Client: The target is a 4'-phosphopantetheinyl transferase superfamily protein from Cyclobacteriaceae.

Target sequence: MKSFIGTDIESIERFQRLWTKKPHLLEKLFFSSELEKAKSSNHSAKHLTGLWCAKEAVLKAFAPVLELEVTLIEITKNPKGYPEAIIHHSEISSINYHLSISISHTGEMATATALVQILR

Starting nanobody, numbered sequentially along the chain: QVQLQESGGGLVQAGGSLRLSCAASGRTSDILDVAWFRQTPGKEREFVAAIVFIRGRTLYADSVKGRLTISRGNAKNTVSLQMNVLKPDDTAVYYCAAPLRSNPFEYRYWGQGTQVTVSS

Backbone model:
Amino acid sequence: MKSFIGTDIESIERFQRLWTKKPHLLEKLFFSSELEKAKSSNHSAKHLTGLWCAKEAVLKAFAPVLELEVTLIEITKNPKGYPEAIIHHSEISSINYHLSISISHTGEMATATALVQILR
Amino acid sequence: QVQLQESGGGLVQAGGSLRLSCAASGRTSDILDVAWFRQTPGKEREFVAAIVFIRGRTLYADSVKGRLTISRGNAKNTVSLQMNVLKPDDTAVYYCAAPLRSNPFEYRYWGQGTQVTVSS
């Protein structure tokens, strides 16, 4: 079993500006499910920044195995409230893996870590 | 590098139709989405529509929903904007644009623009 780690950190203010001034970019970069959850949260830009960090972390963790684009990575929640991802890539089903994601925020920044474990 | 070129603009009476085309050349594998913007004198460029190739997702500004349709063109590396039920308010220079692959938040490649004029 091989394991790969990805991490990312990003300013919440960057996404606050996008939310306010360029919502079409957010609609382009995020899935509808992600945007609906952000709209229902207390701080939409903070929520989206965390999701972006998660997408980037997943992309980086998968890089040794499969070249992805961030727009193919949909961040979801399991019933217990932890982040998961759906990878919208035609070759993903040929890879036996387990993916773990964690997202954290301060008042100014979001970060995420992803662990990909390749199974035989 | 990517080059974009618009075509299909012209003069049309209100209620009429036009079909704009955006042809891409150069390193077209770097193009993951194409957007149309429009600009009237004295105003900032306004988002009109976008197509995200990998997910097949289309996006529209509220002002054009139901009247404009963005799609991939029949010719390789083209995007079409079908414009129906045109109004005088649709008069503008229309630009197609694409982001750098490495920075999806900014449109770096722009066409030269094509004029659409809708008369009463």

Consultant: All structures and binding outcomes here come from a structure prediction model, and none is measured in an assay.

Client: What happens with L59Y, in the binder's CDR2?

Consultant: The design comes out far behind the starting one in the prediction. L59 lies against the target's E27 and K28, and tyrosine touches the same residues. Nearby, though, the binder's R57 loses its hydrogen bond to the backbone of target E27. The larger ring may disturb how the loop sits, although that is only an inference. We keep leucine.

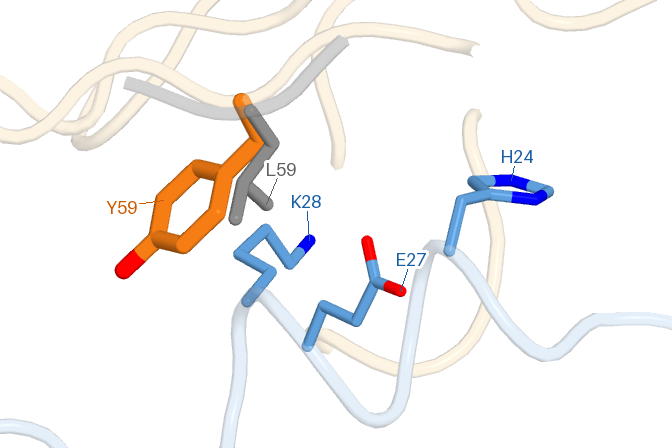
L59Y beside target H24, E27 and K28, with the old side chain in gray, the new one in orange and the target's residues in blue. Each close-up shows one of several predicted models, with close polar atoms joined by dashes; the text goes by what most predictions agree on, which may be fewer bonds.

Client: How about D33N, in CDR1?

Consultant: The modelled interaction gets much weaker. The binder's D33 rests against the target's K28 and forms a salt bridge with it. Asparagine is nearly the same size and shape but has no charge, and with it the model cannot place the binder reliably. That suggests the negative charge facing this lysine helps anchor the whole interface. D33 stays.

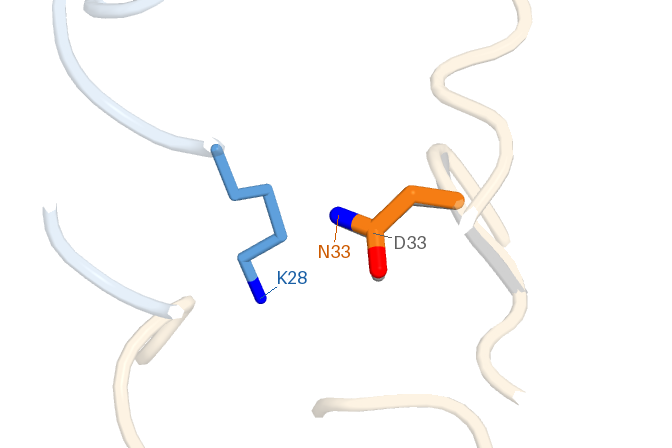
D33N near target K28, with the variant laid onto the earlier design's pose.

Client: What does R101Y do in CDR3?

Consultant: It falls behind in the prediction. The binder's R101 makes a salt bridge with E69, in a loop of the target, whereas tyrosine only grazes target E67 and E69. A long, positive side chain suits these acidic neighbours, and a neutral ring probably offers too little in exchange. The starting design remains the best design so far.

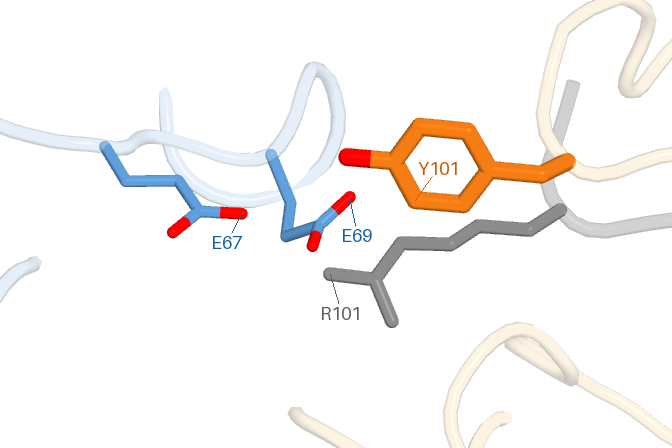
R101Y with target E67 and E69.

Client: And P99F, earlier in the same loop?

Consultant: That swap leaves the modelled interaction far weaker. The binder's P99 makes only glancing contact with target K28, yet with phenylalanine there the prediction finds no dependable way to dock the binder. My inference is that there is little room here, so a large ring either crowds the lysine or reshapes CDR3. A light contact does not always mean there is space to fill.

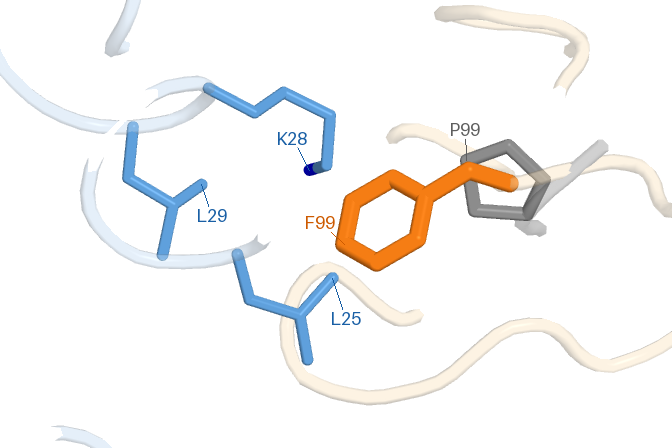
P99F with target L25, K28 and L29.

Client: Y107L trades a CDR3 ring for a branched hydrophobic side chain. How does it fare?

Consultant: It comes out well behind in the prediction. The binder's Y107 leans on L25, in a target helix. Leucine gives up that contact and merely brushes target K28. Elsewhere, binder F105 picks up target L25 and binder R57 settles against target E27, but these gains do not compensate. The reach and flat face of tyrosine seem to suit this spot, so it stays.

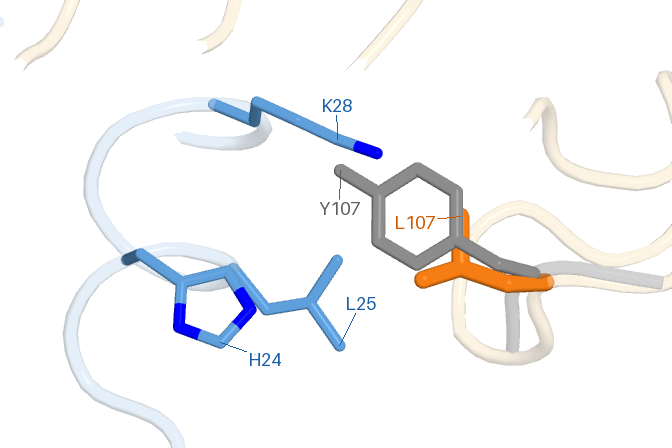
Y107L with target H24, L25 and K28.

Client: What about P104F, also in CDR3?

Consultant: The modelled interaction gets weaker. The binder's P104 touches target L29, and its backbone takes a hydrogen bond from target K28. Phenylalanine keeps L29 and reaches the target's W52 and V70, but that hydrogen bond disappears, as does the one from binder R55 to the backbone of target T71. Proline probably holds the backbone in a useful shape, and the added hydrophobic contact appears to be worth less than that fit.

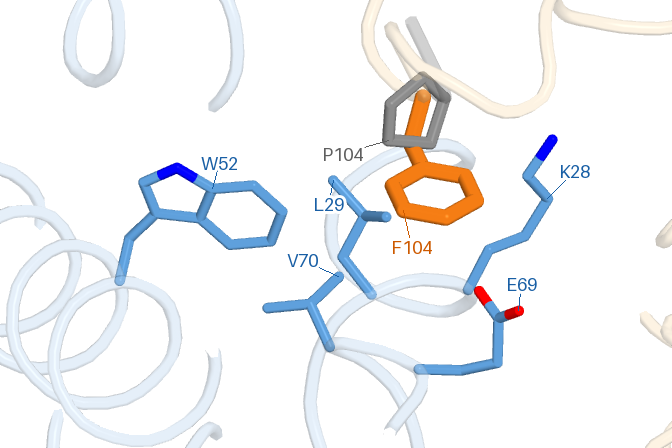
P104F with target K28, L29, W52, E69 and V70.

Client: Back in CDR1, what is the result of D33S?

Consultant: This design is behind the best design so far in the prediction. Serine forms a hydrogen bond with target K28 in place of aspartate's salt bridge. Other polar contacts go as well: binder R55 lets go of the backbone of target K28 and T71, and binder P104 loses its backbone hydrogen bond to K28. A neutral hydroxyl may hold the lysine less firmly than a charge does, loosening the contacts around it.

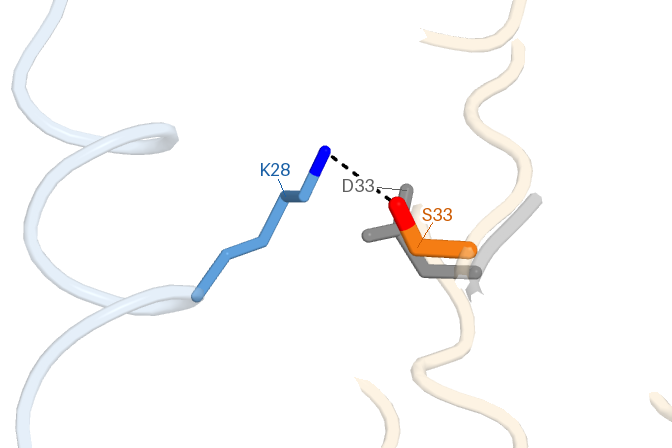
D33S with target K28.

Client: How does F53L, in CDR2, turn out?

Consultant: It comes out ahead in the prediction and becomes the best design so far. Neither phenylalanine nor leucine makes lasting contact with the target, and the differences show up in their neighbours. Binder V52 now touches target T71, while binder R55 gains contact with target L72 and gives up its hydrogen bond to the backbone of target K28. The smaller side chain may let CDR2 settle more closely against that helix. We carry L53 forward.

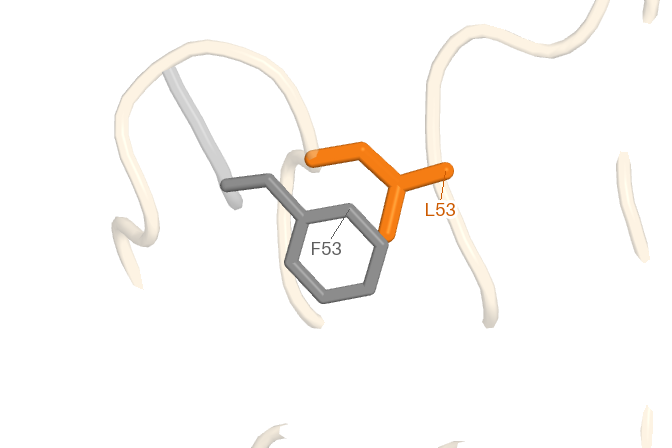
F53L, with no target residue close enough to be drawn.

Client: With L53 in place, what does T58P do further along CDR2?

Consultant: The modelled interaction gets stronger. Position 58 has no consistent contact with the target before or after, so the contacts do not explain the gain. Proline restricts the backbone and might steady the binder's R57 and L59, which flank it and do meet the target, but that is a guess. The best design so far now has both F53L and T58P.

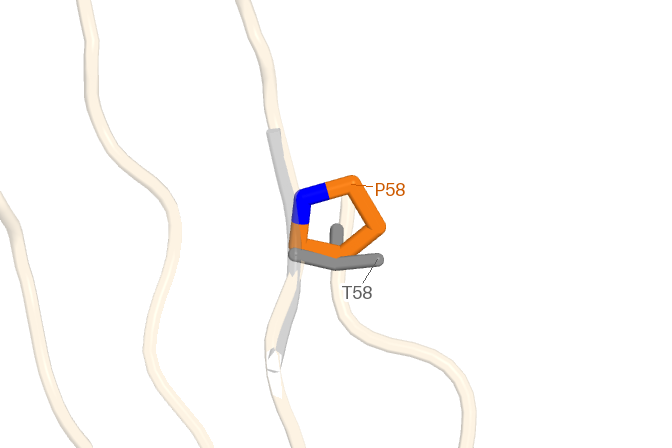
T58P, with no target residue near enough to be shown.

Client: What about adding a positive charge to CDR3 with S102R?

Consultant: The prediction comes out about level. Neither serine nor arginine engages the target in any steady way. Although the neighbouring binder residue R101 pairs with target E69, the new arginine finds no partner, which is probably why it adds nothing. We keep serine.

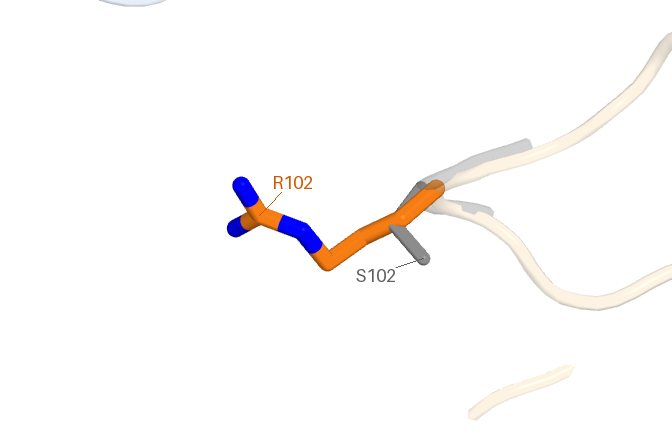
S102R, with no target residue within drawing range.

Client: And arginine at another CDR3 position, F105R?

Consultant: That design drops far behind in the prediction. The binder's F105 nestles among the target's R14, F15, L18, L29 and W52, a largely hydrophobic pocket. Arginine still touches F15, L18 and W52 and even forms a salt bridge with target E10, but it loses R14 and L29. The likely explanation is that a flexible, charged side chain fills this pocket poorly and is costly to strip of water. F105 stays.

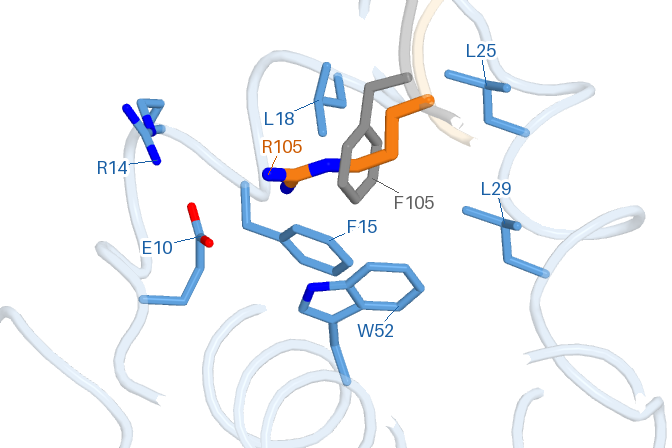
F105R with target E10, R14, F15, L18, L25, L29 and W52.

Client: What does D33N do now that the binder carries F53L and T58P?

Consultant: Again the modelled interaction is far weaker. Aspartate has its salt bridge with target K28, while the asparagine design has no trustworthy placement on the target. The gains in CDR2 do not seem to make that charge dispensable.

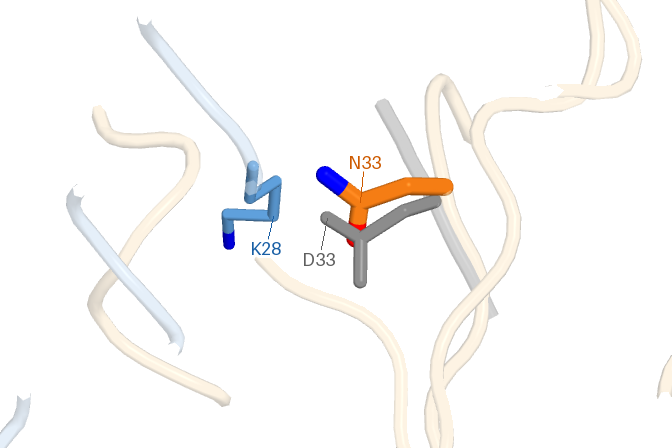
D33N and target K28, with the variant superimposed on the earlier design's pose.

Client: How does P99A go in CDR3?

Consultant: It moves ahead in the prediction, so it joins F53L and T58P in the best design so far. Alanine grazes target K28 just as proline does, and the contacts give no clear reason for the improvement. Taken with P99F, the result suggests that this position suits a small side chain. Alanine may also give the base of the loop some useful freedom.

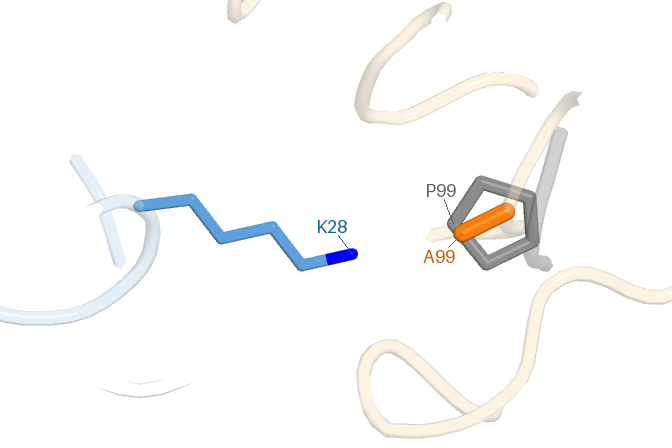
P99A with target K28.

Client: What if the swap in CDR1 is D33Y?

Consultant: The design ends up far behind in the prediction. Where aspartate pairs with target K28, tyrosine brings bulk and no charge, and the model settles on no reliable arrangement of the complex. With no new contacts to read, I can only infer that the lost charge, perhaps along with crowding, is responsible.

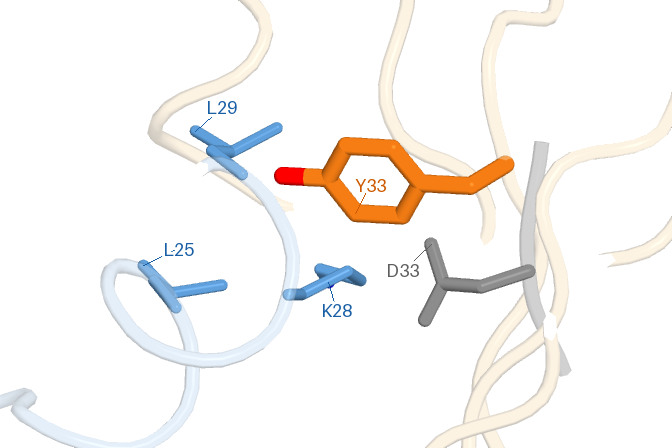
D33Y with target L25, K28 and L29.

Client: What comes of N103G, in CDR3?

Consultant: The modelled interaction is essentially unchanged. The binder's N103 only skims target R14, and glycine makes no lasting contact at all. That light touch seems to contribute little, and the added flexibility brings no visible benefit. We keep asparagine.

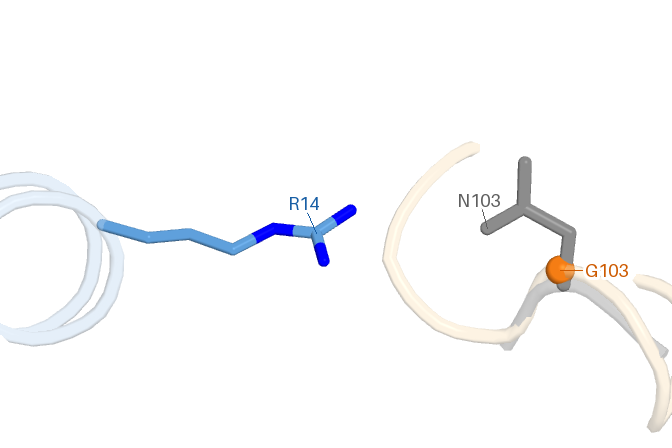
N103G with target R14.

Client: And D33E, the other acidic side chain at that CDR1 position?

Consultant: It makes the modelled interaction much weaker. Glutamate keeps the charge that aspartate presents to target K28, but it is longer by a methylene group, and the binder can no longer be positioned with confidence. Charge alone therefore seems insufficient. Together with asparagine, serine and tyrosine, this points to a need for a negative charge at just aspartate's reach.

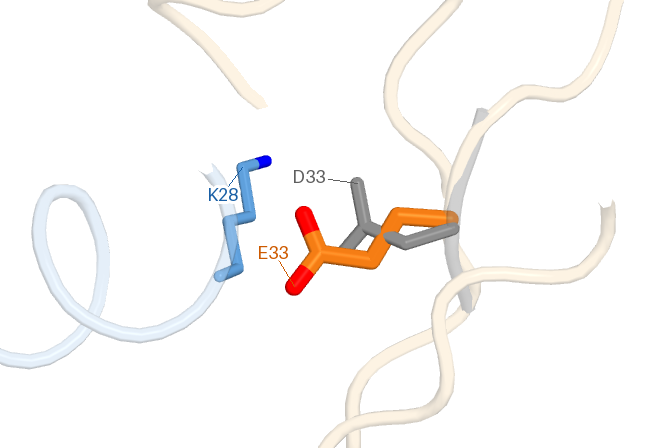
D33E near target K28, with the variant laid onto the earlier design's pose.

Client: Which design is the best overall?

Consultant: The one with F53L, T58P and P99A. It comes out far ahead of the start in the prediction, and its modelled interface is confident. None of these swaps adds a substantial contact of its own, so they probably help through the shape of the loops.

Final sequence: QVQLQESGGGLVQAGGSLRLSCAASGRTSDILDVAWFRQTPGKEREFVAAIVLIRGRPLYADSVKGRLTISRGNAKNTVSLQMNVLKPDDTAVYYCAAALRSNPFEYRYWGQGTQVTVSS

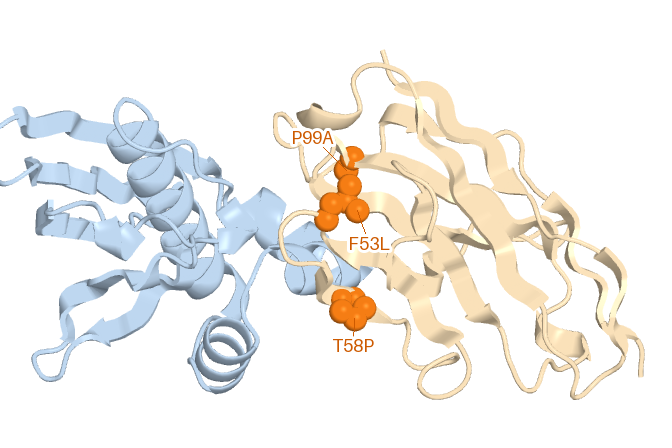
The whole final complex, with the target in pale blue, the binder in pale orange and the side chains that differ from the start as orange spheres.

Client: So what does this target want from a binder?

Consultant: The predictions favor a binder built around the target's K28, with a short acidic side chain, D33, for the salt bridge and P104 for a backbone hydrogen bond. They also favor an aromatic F105 in the pocket formed by target R14, F15, L18, L29 and W52, the ring of Y107 against target L25, and a positive R101 opposite target E69.

In CDR2, they prefer leucine to tyrosine at 59, beside target H24, E27 and K28. The binder's R57 hydrogen-bonds to the backbone of target E27 and K28, while its V52, I54 and R55 cover the area around target T71 and L72, though those residues are untested by swaps. In the supporting positions, the predictions favor leucine at 53, proline at 58 and a small alanine at 99, and are indifferent to the swaps at 102 and 103.

They argue against neutralizing or lengthening D33, putting large rings at 59, 99 or 104, losing the charge at 101 or the ring at 107, and placing a charge in the pocket that holds F105.